A lone histidine sits on a helix of the target, a DUF4907 domain-containing protein from Siphonobacter, in a site that mixes leucines with glutamates and lysines. The binder facing it is a nanobody of 117 residues.

Target sequence: MFRKRWVWFLFIIGLVAVSFYFWKSRSSSYEVSVFKTDIGWGYQISNQGKPYIRQPMIPGIDGEKGFKDAEQAEAAGKLVLHKIENQEFPPSLTVEELKELGVEIP

Starting nanobody: QLQLVESGGGLVQAGGSMRLSCAASGSTGPSISGWHRQAPGKQRELVAAILDDRINYDDSVKGRFTISRDNTKNTVYLQMNSLKVEDTAVYYCARRLVSSRGLTLYWGQGTQVTVSS

The two are predicted to dock like this:
């Protein structure tokens, strides 16, 4: 009698634990990294270690120019990360946002 | 709709200090919080901005002004020290929403700061 009820409790606990694990696993683990190119610095967004976005240059300007340094590229990448985490797709940046955060625009 | 209310402006002698506050009402996602100023006959210019741990200051105020925020009060501050007559302007707080492709920008009503010599 109680043995069958204990089996159901363990099964329900197992289902809850598996559901919580899958719900938590659906939450992506985005990371920002920076890289150097011939035209300057760029940023990359990875999701659970897999490349998701790779941007070698400053978006929204004339010409192909990278960020001045790693710090500014990282600032841009972190802003993109914010947009992704707030479910904005595509995670577009504007020159105005970049200027407000002190990213130099040539 | 986000509403921003500045407070703390007024008249101060050169060399003095003043603290501006900008309280936000309404629901907000992540935003670039900033202070802008507009002196008579000039264009509005960025003074300081903050997002997370990244802070940017205009060169004219570095070392004198400090931007900070209190997320529990949804309030952004501008501590202004060593004030100069050139700092006289209407100061506006602003919030630029991250999630709106950076196009949604809210402004406060502005507060007058007057620095007398």
């Amino acid at each position: 009698m109680f043995r069958k009820r204990w089996v159901w409790f363990l099964f329900i606990i197992g289902l809850v634990a598996v559901s919580f694990y899958f719900w938590k696993s659906r939450s992506s683990s985005y990371e920002v990294s920076v890289f150097k190119t011939d035209i300057g610095w760029g940023y990359q967004i990875s999701n659970q270690g897999k490349p998701y976005i790779r941007q070698p240059m400053i978006p929204g300007i004339d010409g192909e120019k990278g960020f001045k340094d790693a710090e500014q590229a990282e600032a841009a990448g972190k802003l993109v990360l914010h947009k992704i985490e707030n479910q904005e797709f595509p995670p577009s940046l504007t020159v105005e946002e970049l200027k407000e955060l002190g990213v130099e625009i040539p | 709709q986000l509403q921003l209310v500045e407070s703390g402006g007024g008249l101060v002698q050169a060399g003095g200090s003043m603290r501006l506050s900008c309280a936000a009402s309404g629901s907000t996602g992540p935003s670039i919080s900033g202070w802008h100023r507009q002196a008579p006959g000039k264009q509005r210019e960025l003074v300081a901005a903050i997002l997370d741990d990244r802070i940017n200051y205009d060169d004219s105020v570095k070392g004198r002004f400090t931007i900070s925020r209190d997320n529990t009060k949804n309030t952004v501050y501008l501590q202004m020290n060593s004030l100069k007559v050139e700092d006289t302007a209407v100061y506006y707080c602003a919030r630029r929403l991250v999630s709106s492709r950076g196009l949604t920008l809210y402004w406060g009503q502005g507060t007058q700061v007057t620095v007398s010599s």

All structures here are modelled, and every verdict on binding is a prediction drawn from them, not a measurement. Numbering runs sequentially along each chain, without an antibody scheme.

At the start, the histidine, target H82, is surrounded by binder P30 in CDR1, L51 and D52 in CDR2, and V98 in CDR3. Binder I32, L46, N56 and R96 meet a second helical stretch, which carries target E97, E100 and L101. Each candidate makes one swap in the reference, the best design so far, and is compared with it.

The first candidate carries L97V, shortening a CDR3 leucine that only grazes target E97. The calculation favors it, and it becomes the reference. The valine has no lasting contact with the target, but its surroundings shift. Binder I32 now meets target E100, binder L51 reaches target L79, and binder N56 hydrogen-bonds to the backbone of target K99. Binder L46 and V98 give up some contacts. The benefit is probably indirect, perhaps through the way a β-branched residue shapes the loop.

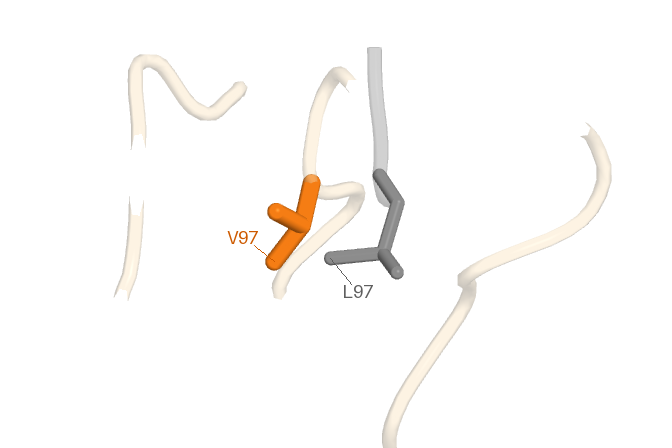
The L97V swap, with no target residue near enough to draw; close-ups show the old side chain in gray, the new one in orange and target residues in blue. Here and below, any dashes link polar atoms that lie close in one sampled model; some don't hold up in repeat predictions, and the text doesn't count them.

S99K puts a lysine in place of a CDR3 serine that brushes target N86 and E88. Predicted affinity falls. The lysine only skims E88, forming no salt bridge, and binder I32 and L51 lose their newly gained packing. An opposite charge nearby evidently does not ensure that a long, flexible side chain will pair with it.

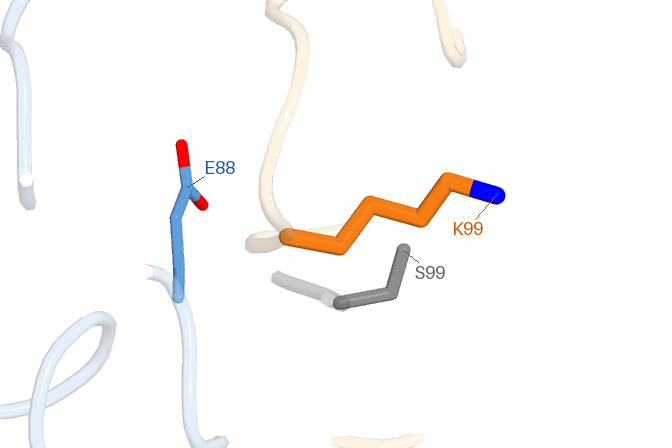
Binder swap S99K beside target E88.

In CDR2, D52I replaces an aspartate that lies against target H82 and hydrogen-bonds to it. The modelled interaction gets far weaker, and no reliable arrangement of the complex emerges. Isoleucine's side chain cannot form that hydrogen bond, which suggests that the histidine needs a polar partner here.

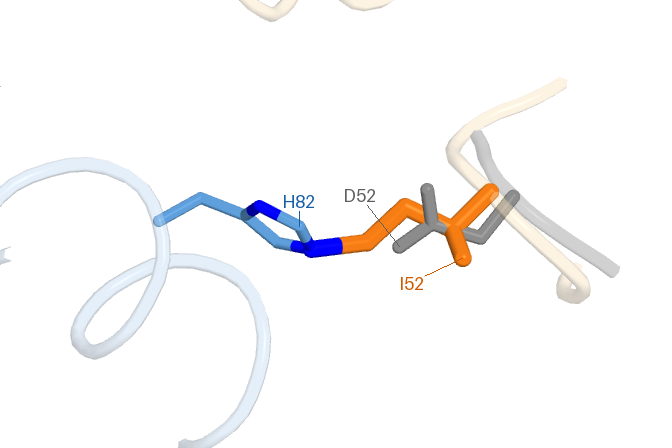
Binder swap D52I, shown with target H82.

S33E changes a CDR1 serine that has no persistent contact with the target. This candidate is strongly disfavored by the calculation, which cannot place the binder with confidence. Lost contacts do not explain the result. A larger, charged side chain might disturb the nanobody's own packing beside I32, or be repelled by the target's glutamates.

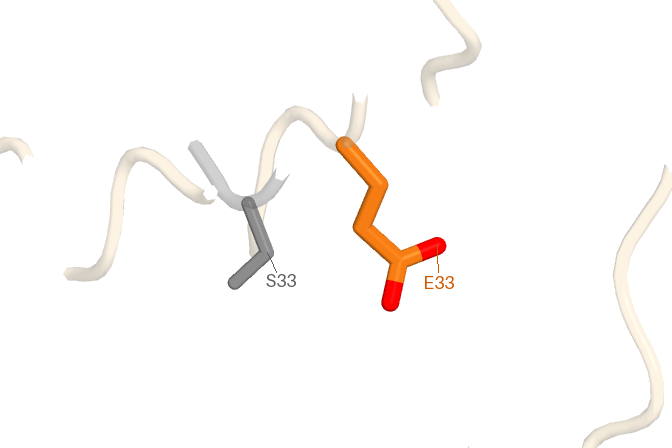
Binder swap S33E, with no target residue within drawing range.

The next swap, N56S, shortens a CDR2 asparagine that hydrogen-bonds to the backbone of target K99 and E100 and rests against target L101 and G102. Predicted affinity drops. Serine keeps only the bond to E100, and although binder L46 and A49 now touch that glutamate, binder I32 leaves target L101. Serine seems too short to supply both the bonding and the packing.

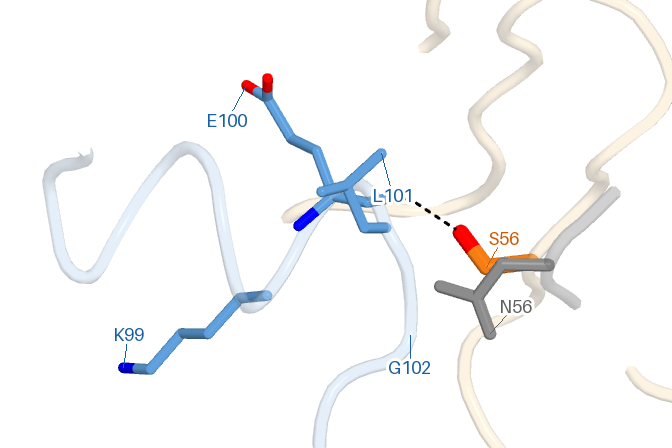
Binder swap N56S against target K99, E100, L101 and G102.

P30H exchanges the CDR1 proline that nestles against target H82 and N86 for histidine. Predicted affinity falls steeply, and the complex is too uncertain for new contacts to be read. Proline offers a compact ring and restrains the backbone, so the loss could reflect a poorer fit, a looser loop or both.

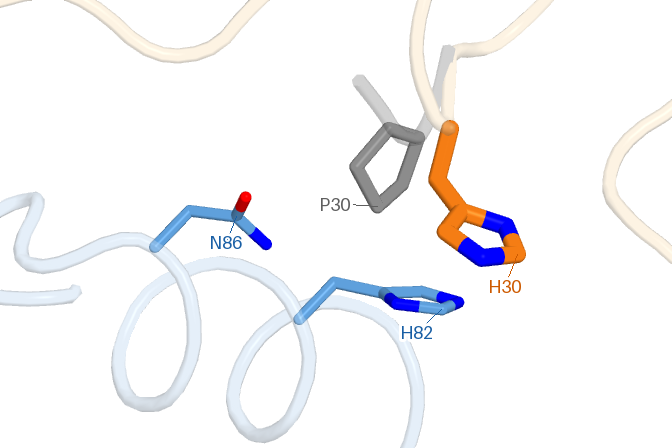
The P30H variant laid onto the earlier design's pose, with target H82 and N86.

R54L alters a CDR2 arginine that, in the reference, touches target A75 and hydrogen-bonds to the backbone of target L101. The modelled interaction gets weaker. Leucine lies against target A75 and K78, and binder D53 gains a salt bridge to that lysine. However, the bond to L101 disappears, as do some contacts made by binder L51, N56 and V98. These losses probably outweigh the new charge pair.

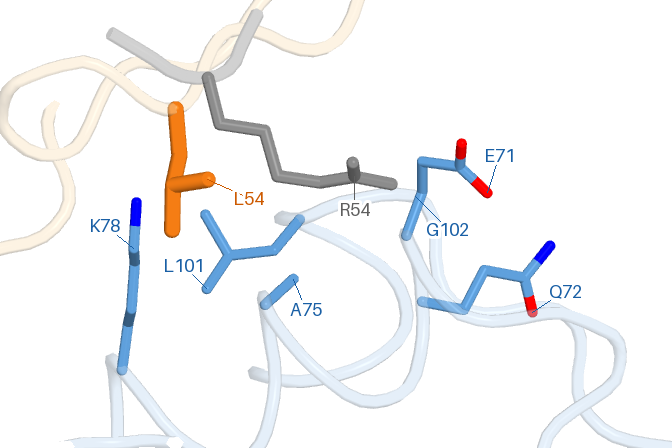
Binder swap R54L among target residues including A75, K78 and L101.

In CDR3, R96H replaces an arginine that lies along target E97 and E100 and forms a salt bridge with the latter. The swap is disfavored by the calculation. The nanobody adopts a different pose, with its new histidine against target P90. Shorter and mostly uncharged, histidine is a poor substitute in a salt bridge, and that bridge may help orient the binder.

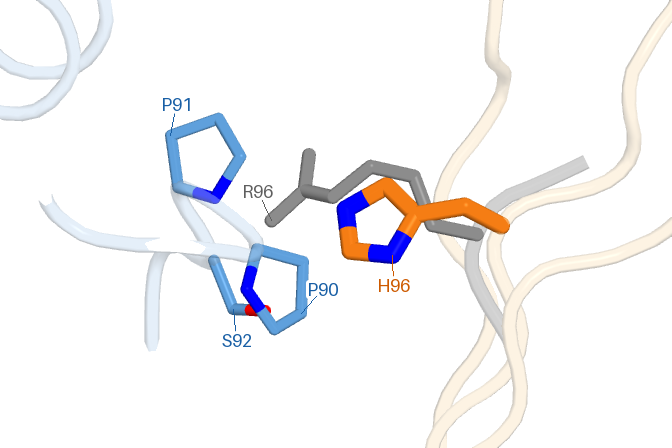
R96H with the old binder laid onto the new pose, near target P90, P91 and S92.

R54Y returns to the CDR2 arginine that contacts target A75 and the backbone of target L101. Predicted affinity rises, and this candidate, which also carries L97V, is the new reference. Tyrosine keeps the backbone hydrogen bond while spreading over target E71, Q72, A75 and L101. Other changes are mixed: binder L46 and A49 reach target E100, binder I32, L51 and N56 shed some contacts, and binder K62 approaches the like-charged target K68. The contrast with leucine suggests that this position rewards a broad packing surface combined with a hydrogen-bonding group.

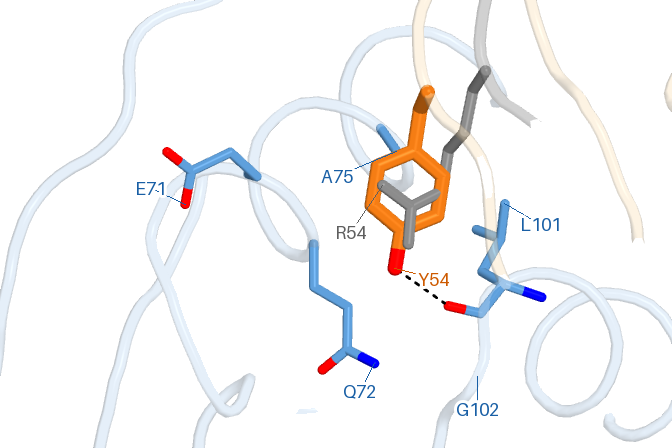
Binder swap R54Y with target E71, Q72, A75, L101 and G102.

T104Y places an aromatic ring in CDR3, where threonine makes no sustained contact with the target. The calculation disfavors it. Tyrosine finds no steady partner either, and the rest of the interface is unchanged, so the contacts leave this loss unexplained.

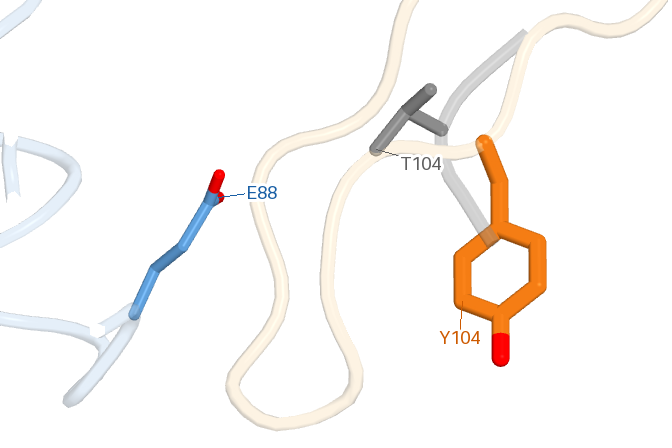
Binder swap T104Y, drawn with target E88.

L51V trims the CDR2 leucine that now sits against target L79 and L101. The modelled interaction becomes much weaker. Valine still touches L101 but no longer reaches L79, and a new contact between binder L103 and target E97 does not compensate. The likely cause is a gap in the hydrophobic contact between the target's two helical stretches.

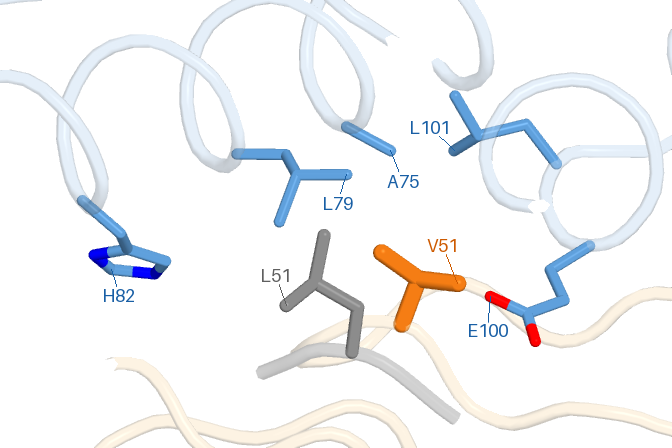
Binder swap L51V facing target L79, L101 and their neighbours.

D52Y puts tyrosine in place of the CDR2 aspartate hydrogen-bonded to target H82. Predicted affinity falls sharply, with no trustworthy model of the bound state. Tyrosine can form hydrogen bonds, but its hydroxyl lies much farther from the backbone. Taken with D52I, this suggests that aspartate's short reach, its charge or both suit the histidine.

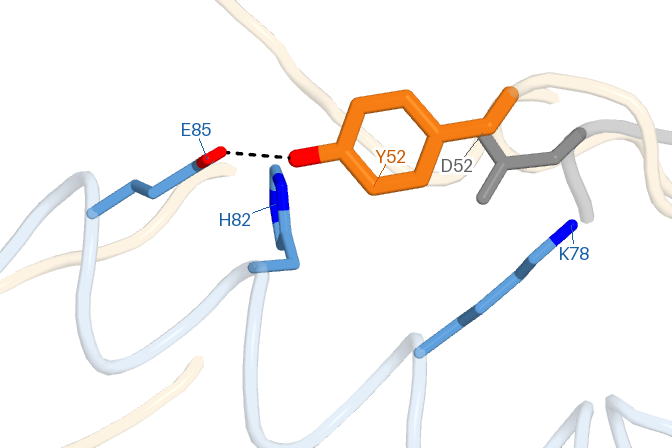
Binder swap D52Y near target K78, H82 and E85.

L103S substitutes a small polar residue for a CDR3 leucine that has no stable target contact in the reference. The modelled interaction gets stronger, so the swap joins L97V and R54Y in the reference. Serine hydrogen-bonds to target E97, and the backbone of binder S100 gains a bond to that of target N86, while binder I32, A49 and V98 lose some packing. A hydroxyl plausibly suits the glutamate better than a hydrocarbon does, and it may also let the loop settle differently.

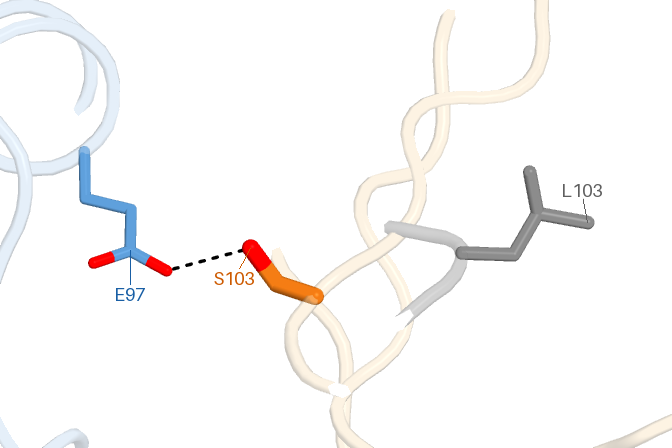
L103S with the old binder laid onto the new pose, beside target E97.

N56L introduces a nonpolar side chain of similar size where the CDR2 asparagine bonds to the backbone of target E100 and touches target L101 and G102. Predicted affinity declines. Leucine preserves the packing, and binder I32 regains target L101, but the hydrogen bond is gone. Since serine keeps that bond without the packing and also loses ground, asparagine's advantage appears to lie in providing both.

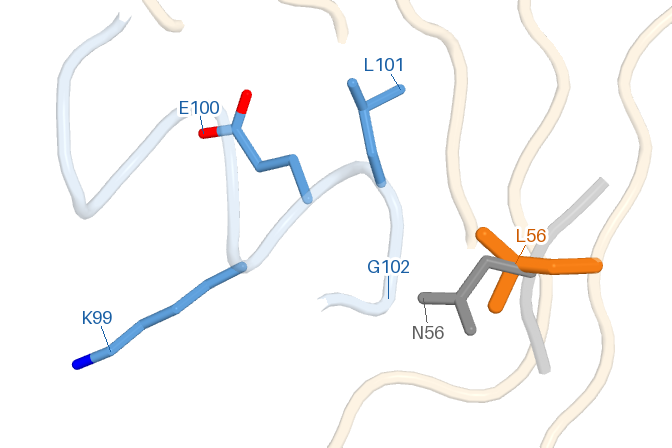
Binder swap N56L alongside target K99, E100, L101 and G102.

L51I moves the branch point of the CDR2 side chain that spans target L79 and L101. The calculation shows no clear preference, and the reference keeps its leucine. Isoleucine holds L79 and lets go of L101, while binder A49 touches target E100. Valine, tried in an earlier reference, retains the opposite leucine and fares far worse, so side-chain volume and reach to L79 seem to matter most.

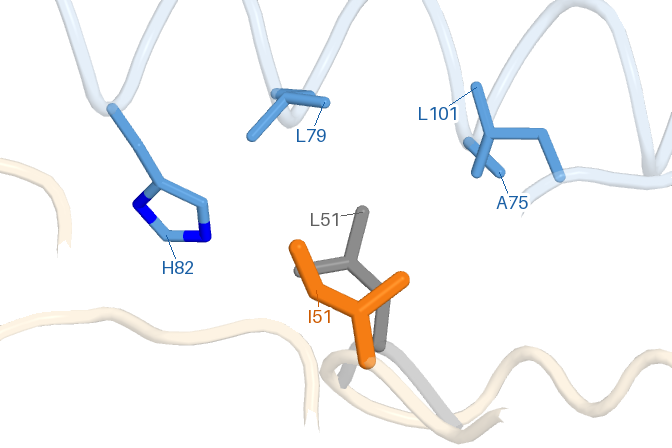
Binder swap L51I with target A75, L79, H82 and L101.

V98I enlarges a CDR3 valine that leans on target K83. Predicted affinity stays about level, and the swap is not carried forward. Isoleucine touches target L79 and H82 as well as K83. The position apparently has room for either residue, and wider contact need not mean a stronger predicted interaction.

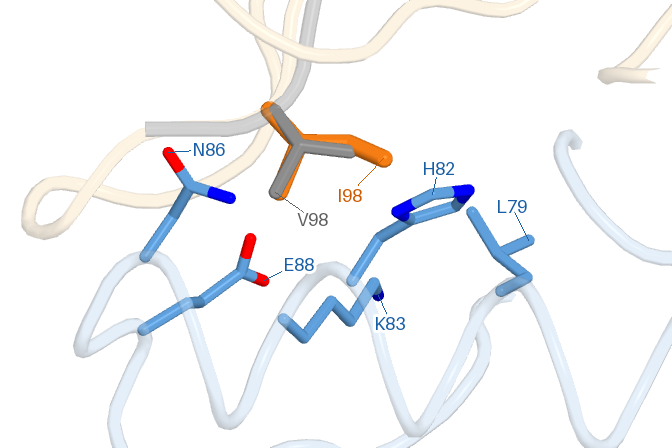
Binder swap V98I among target residues including L79, H82 and K83.

The best design overall combines L97V, R54Y and L103S. It is strongly favored over the start by the calculation, and its interface is modelled with confidence.

Final nanobody: QLQLVESGGGLVQAGGSMRLSCAASGSTGPSISGWHRQAPGKQRELVAAILDDYINYDDSVKGRFTISRDNTKNTVYLQMNSLKVEDTAVYYCARRVVSSRGSTLYWGQGTQVTVSS

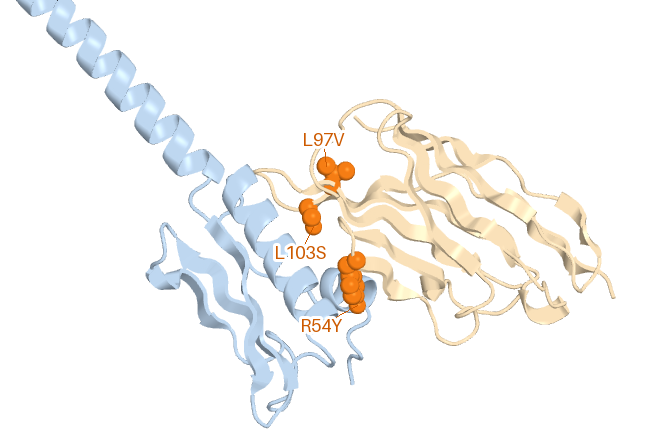
The whole final complex, with the target in pale blue, the binder in pale orange and the side chains that differ from the start as orange spheres.

Against this target, the predictions favor a binder that meets target H82 with compact residues: proline at binder position 30 and a hydrogen-bonding aspartate at 52. Binder position 51 calls for leucine or isoleucine, large enough to reach target L79, where binder I32 also packs. Binder position 54 does best with tyrosine, which covers the helix around target A75 while bonding to the backbone of target L101, and asparagine at binder 56 likewise combines packing with a backbone bond. In CDR3, the predictions prefer arginine at 96 to pair with target E100, serine at 103 to bond with target E97, and valine over leucine at 97, with either valine or isoleucine at 98.

They argue against hydrophobic or bulky replacements for binder D52, replacing P30 with histidine, shrinking L51, and giving up the polar contacts at binder 54, 56 and 96. They also disfavor the larger charged or aromatic residues tried at binder 33, 99 and 104, even though those positions make little or no contact with the target.